# A nanobody against the helical face of ribosomal protein uS15

A lone phenylalanine sits among the aliphatic and charged side chains of this site on uS15, a small ribosomal subunit protein from Thermus thermophilus. The binder is a nanobody, and all its structures and binding outcomes here are computed predictions, not measurements.

Target sequence: PITKEEKQKVIQEFARFPGDTGSTEVQVALLTLRINRLSEHLKVHKKDHHSHRGLLMMVGQRRRLLRYLQREDPERYRALIEKLGIRG

Starting nanobody: QVQLQESGGGLVQPGGSLRLSCAASGFISFISVLNWVRQAPGEGREWVSSISLISGTTYYADSVKGRFTIARDNVKNTLYLLMDSLKSDDTAVYYCARTFWPDFGNLGLFRSWGQGTQVTVSS

Predicted structure:
């Protein structure tokens, strides 16, 4: 499970302005943290199909947010994906 | 743009040890997972070990568990792989990489940066 401290670190790193907890960047970053945690678990526990389904659903959710950002602000999109290491 | 540079490979006898280094240029987000991945000649890439930067949690492939240790020096922005009890099967080019996720739900993809570092275990 992701701790409150971990969430705060991610929010602080990705906020667009002081107090930002809901921008697309923050939402994608928090989702990426969850995706990364579960993906690493699945590298070791390859037969956990329930968690694998959850991972795929979260990846789909993140993709929708990223496509939204790409349409609305390509420069913010490029900065975000480079920072997260999710598309190069 | 972040670049990762591997070093520390070499020729070693079975049972020997090596420490690989991966120096990063540029900022790496806390959210990142850093990996060691290896590729023997004529084979596909094999995931070796990972570390989550935000939690410090480490993960190992079964083939190296108990023999290899992944570690990070936060001050030097450097990733290490400490390899003990080396076997001939460990012969490969070793790469460090960030976990990469394309737009479509592919799992656990990695991107290699730089040339990698050769580890050769032979008698």
């Amino acid at each position: 499970p992701i701790t409150k401290e971990e969430k705060q670190k991610v929010i602080q790193e990705f906020a667009r302005f002081p107090g930002d907890t809901g921008s697309t960047e923050v939402q994608v970053a928090l989702l990426t943290l969850r995706i990364n945690r579960l993906s690493e678990h699945l590298k070791v526990h390859k037969k956990d199909h329930h968690s694998h389904r959850g991972l795929l659903m979260m990846v789909g959710q993140r993709r929708r947010l990223l496509r939204y950002l790409q349409r609305e602000d390509p420069e913010r999109y490029r900065a975000l994906i480079e920072k997260l290491g999710i598309r190069g | 743009q972040v670049q990762l540079q591997e070093s520390g490979g070499g020729l070693v006898q079975p049972g020997g040890s090596l420490r690989l280094s991966c120096a990063a240029s540029g900022f790496i987000s806390f959210i990142s997972v850093l990996n060691w991945v290896r590729q023997a000649p004529g084979e596909g890439r094999e995931w070796v070990s990972s570390i989550s930067l935000i939690s410090g949690t480490t993960y190992y492939a079964d083939s190296v568990k108990g023999r290899f240790t992944i570690a990070r020096d936060n001050v030097k922005n450097t990733l290490y792989l400490l390899m003990d009890s080396l076997k001939s099967d460990d012969t490969a080019v070793y790469y460090c990489a960030r976990t990469f996720w394309p737009d479509f739900g592919n799992l656990g993809l990695f991107r290699s940066w730089g040339q990698g570092t050769q580890v050769t275990v032979s008698s």

Numbering runs sequentially along each chain, not by an antibody scheme. Replacements are always in the binder, and the residues they contact are the target's. Each variant is built on and compared with the baseline, the best design so far.

## CDR1 and CDR3 along the helices

I31L alters a CDR1 isoleucine that lies against target F14, A29, T32, L33 and L84, its backbone hydrogen-bonded to N36. With I31L, predicted binding probably weakens, so the baseline stands. Leucine trades L84 for V10 and the pose shifts, but the contacts offer no clear explanation.

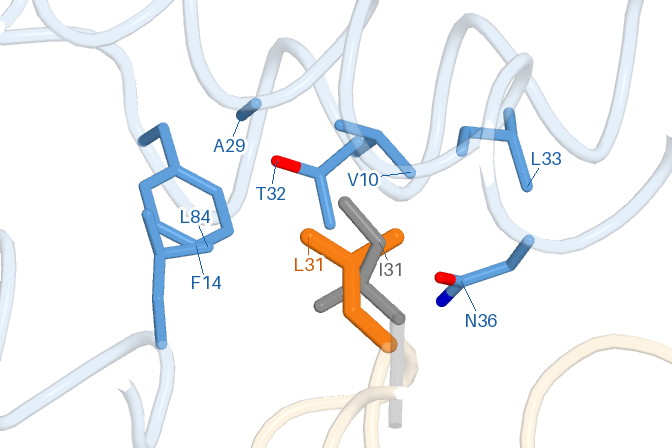
I31L near target V10, F14 and L84, with the old side chain gray, the new one orange and target residues blue. Only one of the repeated predictions is pictured each time, with dashes for its possible hydrogen bonds; the description keeps to bonds found in a majority of the models.

F30V, V33Y and F100A come together. F30 touches K9 and bonds to E13 through its backbone, V33 meets N36 and E40, and F100 in CDR3 rests on I86 and R87. This variant will presumably bind far more strongly, and it becomes the baseline. In a shifted pose, V30 touches V10 and E13, Y33 and binder Y59 hydrogen-bond to E40, and the A100 backbone bonds to N36. Better polar pairing along this helix may explain the gain, though no single replacement can take the credit.

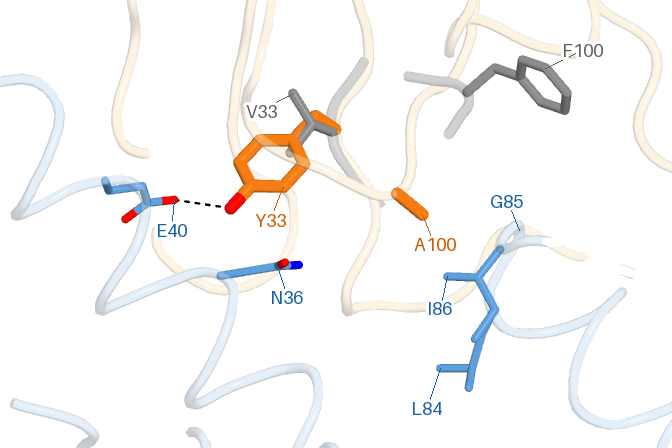
F100A and V33Y near target N36, E40 and G85, with the old binder laid onto the new pose.

V30R, Y59H and P102E replace the valine beside V10 and E13, a tyrosine bonded to E40, and a proline touching N36, E40 and K43. Under these replacements, predicted affinity falls steeply. R30 and E102 form salt bridges with E13 and R62, and H59 still bonds to E40, but the proline's contacts disappear and binder I31 leaves F14. The lost packing may outweigh the new charge pairs.

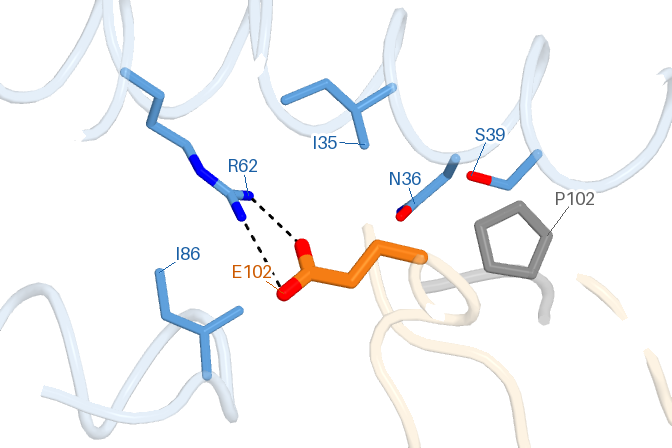
P102E near target N36, S39 and R62, with the old binder laid onto the new pose.

I31L now enters a background where the isoleucine touches F14, T32, L33 and L84. With I31L, modelled binding improves, and the replacement is carried forward. Leucine gives up L84 but adds V10 and A29. Its different branching seems to suit this hydrophobic patch once the surrounding residues and pose have changed.

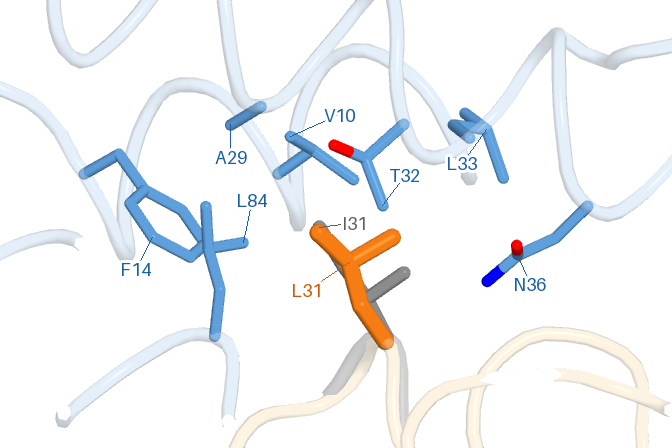
I31L among target V10, F14, A29, T32 and L33.

## The flanks and the hydrophobic patch

Y59R, F104W and R111D change a tyrosine bonded to E40, a phenylalanine grazing K43, and an arginine near the like-charged R87. The variant will presumably bind on par with the baseline, which stays. R59 forms a salt bridge with E40 and W104 leans on K43, while binder L31 loses V10 and A100 loses its bond to N36. Gains and losses may cancel.

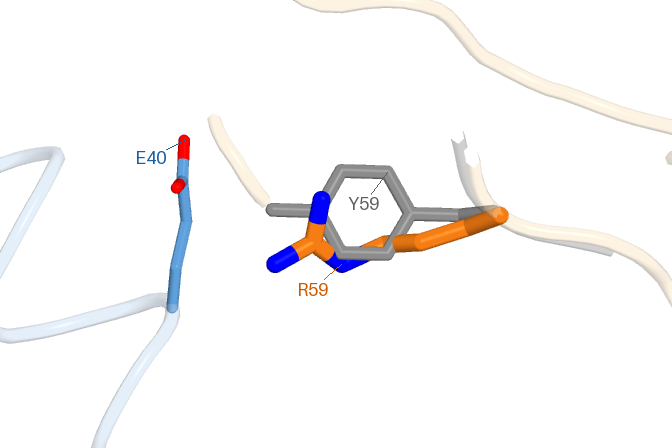
Y59R beside target E40.

S29N lengthens a CDR1 serine that hydrogen-bonds to E13. Under S29N, computed affinity holds steady, and serine is retained. Asparagine instead touches F14 and bonds to the K83 backbone, apparently an even exchange.

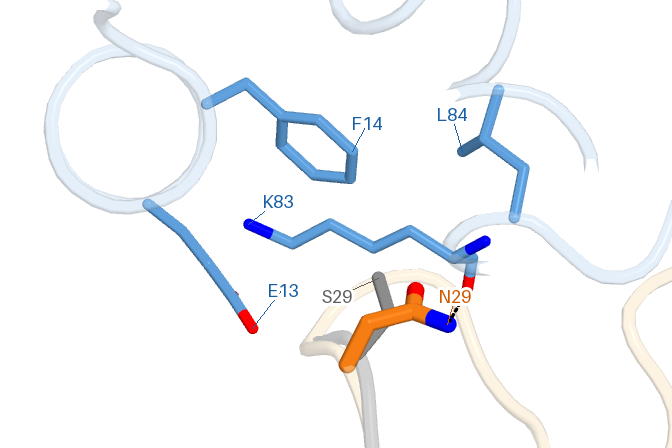
S29N near target E13, F14 and K83.

V30I, S52R and G108D alter the valine against E13 and two residues without steady contacts. With these replacements, predicted binding weakens. I30 spreads over K9, V10 and E13, and D108 skims R87. R52 pairs with E40 but also approaches R37, and that repulsion may contribute, along with binder L31 slipping off V10 and Y33 off N36.

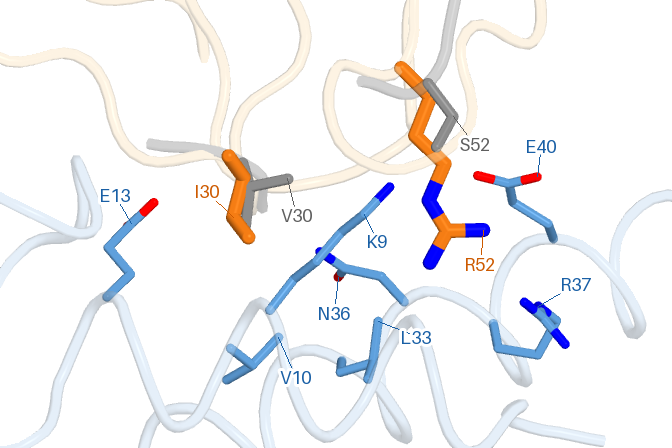
V30I and S52R near target V10, E13, R37 and E40.

L31W replaces the leucine nestled among V10, F14, A29, T32 and L33. The L31W variant is expected to bind far more weakly than the baseline. No reliable pose emerges, so there are no contacts to interpret, but the indole is plausibly too large for the patch.

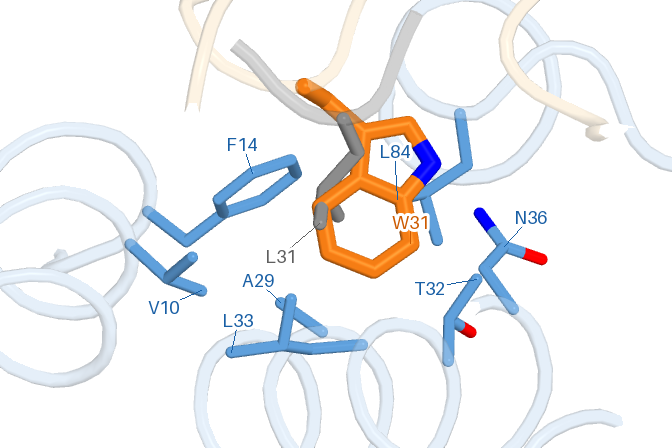
L31W with target V10, F14, A29, T32 and L33.

## CDR2 and CDR3 at the rim

S55D puts a charge on a CDR2 position that only brushes E6 and R37. Under S55D, modelled affinity goes down. Aspartate forms a salt bridge with R37 but sits close to E6. Repulsion, plus the cost of stripping water from a carboxylate, probably exceeds the benefit.

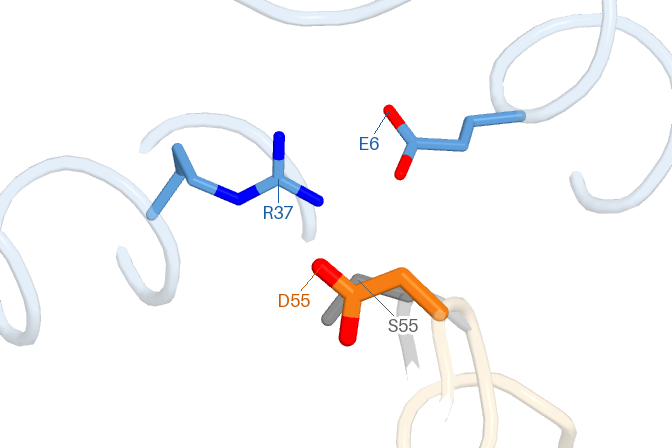
S55D with target E6 and R37.

W101A removes a CDR3 tryptophan in glancing contact with N36 and R62. With W101A, predicted binding improves slightly, and this becomes the baseline. Alanine merely grazes N36, so no new contact explains the gain. Perhaps the loop settles more easily without a bulky, little-used ring.

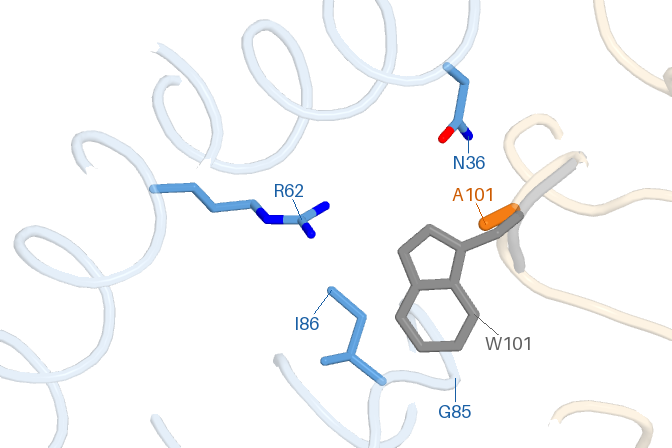
W101A near target N36 and R62.

## The hydrophobic patch and the target's tail

L31Y puts a phenol in place of the leucine touching V10, F14, A29, T32 and L33. The L31Y variant will presumably bind far more weakly. Tyrosine keeps those neighbours, adds L84 and hydrogen-bonds to the A29 backbone, while binder Y33 loses N36. The contacts hardly explain so large a drop, though the tryptophan result also suggests that aromatic bulk fits poorly here.

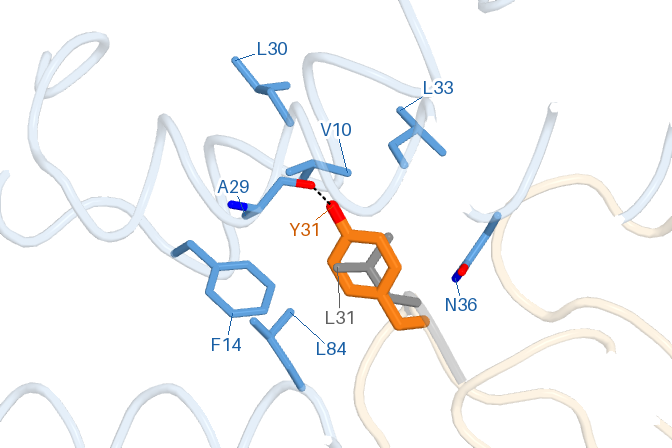
L31Y among target V10, F14, A29, L33 and L84.

G108D replaces a CDR3 glycine whose backbone, in the current baseline, hydrogen-bonds to R87. Under G108D, predicted affinity is about unchanged, and glycine stays. Aspartate makes no lasting contact, which suggests that the bond to the tail is dispensable.

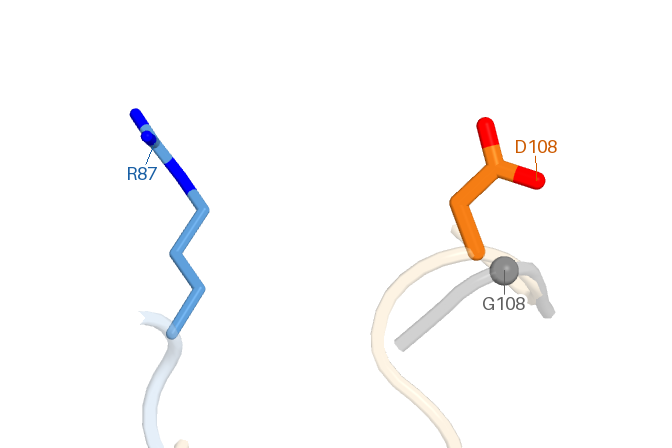
G108D with target R87.

I54L, A100F and R111G change the isoleucine on E6 and L33, the alanine at N36 and G85, and the arginine near R87. With these replacements, computed binding weakens. L54 adds K9 and V10, F100 adds L84, and G111 has no steady partner, while binder L31 loses V10. Crowding around the patch is possible, but the three effects cannot be separated.

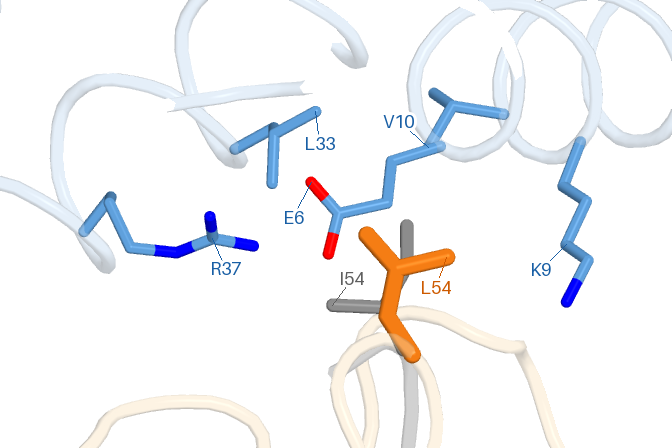
I54L near target E6, K9, V10 and L33.

A100S adds a hydroxyl to the alanine that touches G85 and bonds through its backbone to N36. The A100S variant will presumably match the baseline, and alanine is kept. Serine preserves both contacts and adds a hydrogen bond to the L84 backbone, which may only replace one made with water.

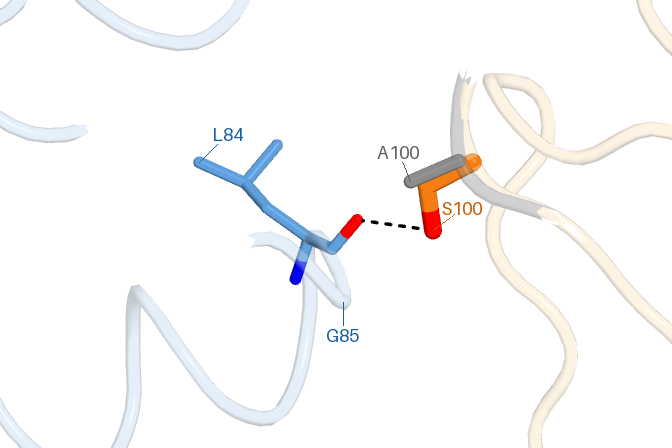
A100S beside target L84 and G85.

## Around target N36 and E40

Y33T shortens the tyrosine that lies across N36 and E40 and hydrogen-bonds to the latter. Under Y33T, predicted affinity drops sharply. Threonine has no steady target contact, so its hydroxyl apparently cannot substitute without the ring's reach and packing surface.

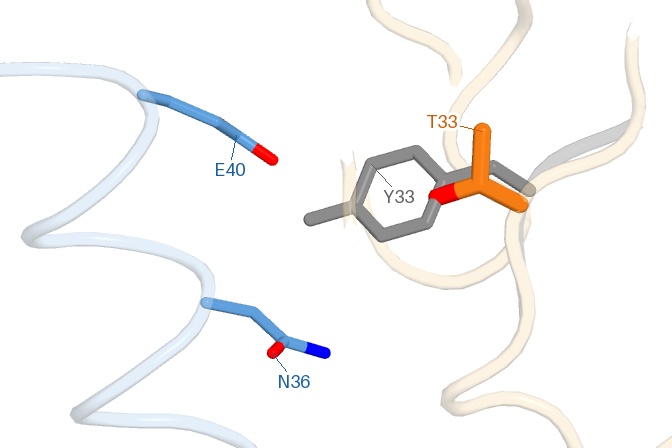
Y33T with target N36 and E40.

Y33R, S52K and I54N replace that same tyrosine, a serine just touching E40, and the isoleucine on E6 and L33. With these replacements, modelled binding weakens greatly. R33 and K52 both form salt bridges with E40 but approach K43 and R37, respectively. N54 gives up L33, and binder Y59 loses E40. Repulsion and lost packing probably both contribute.

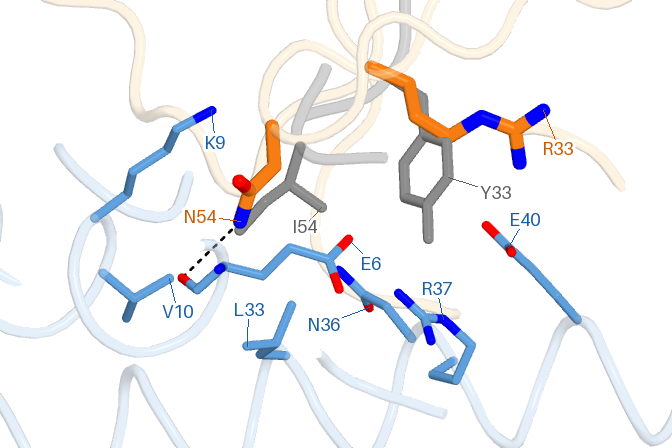
I54N and Y33R near target E6, L33, N36 and E40.

## What the target wants

The best design carries F30V, I31L, V33Y, F100A and W101A, and is predicted to bind far better than the start, with a confidently modelled interface.

Final nanobody: QVQLQESGGGLVQPGGSLRLSCAASGFISVLSYLNWVRQAPGEGREWVSSISLISGTTYYADSVKGRFTIARDNVKNTLYLLMDSLKSDDTAVYYCARTAAPDFGNLGLFRSWGQGTQVTVSS

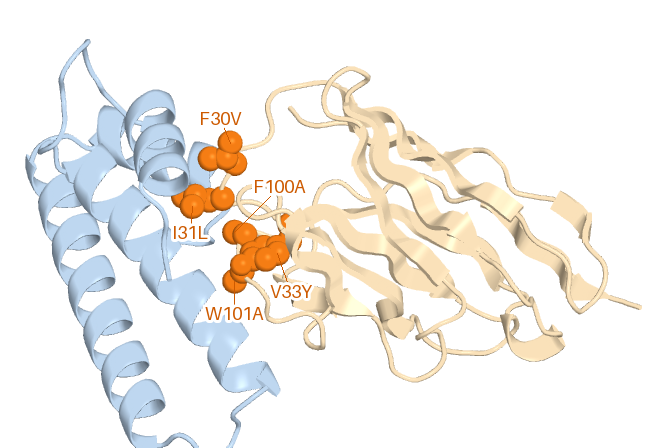
The final complex, with the target pale blue, the binder pale orange and side chains that differ from the start as orange spheres.

The predictions favor two anchors in CDR1. One is a medium-sized aliphatic residue at 31, leucine in this background, in the patch around target F14. The other is tyrosine at 33, lying across target N36 and hydrogen-bonding to E40. Around them, binder S29 and V30 engage E13, I54 covers L33, Y59 bonds to E40, and P102 rests against N36, S39 and E40, although V30, I54, Y59 and P102 are tested only in combinations. In CDR3, small residues appear to suit: alanine or serine at 100, and by a slight margin alanine at 101.

The predictions disfavor large aromatics at 31, a short side chain at 33, and aspartate at 55. Added charges deserve caution generally, since no variant introducing one improves predicted binding. Acidic and basic residues lie close together on this target, so a side chain that reaches an opposite charge often meets a like one too.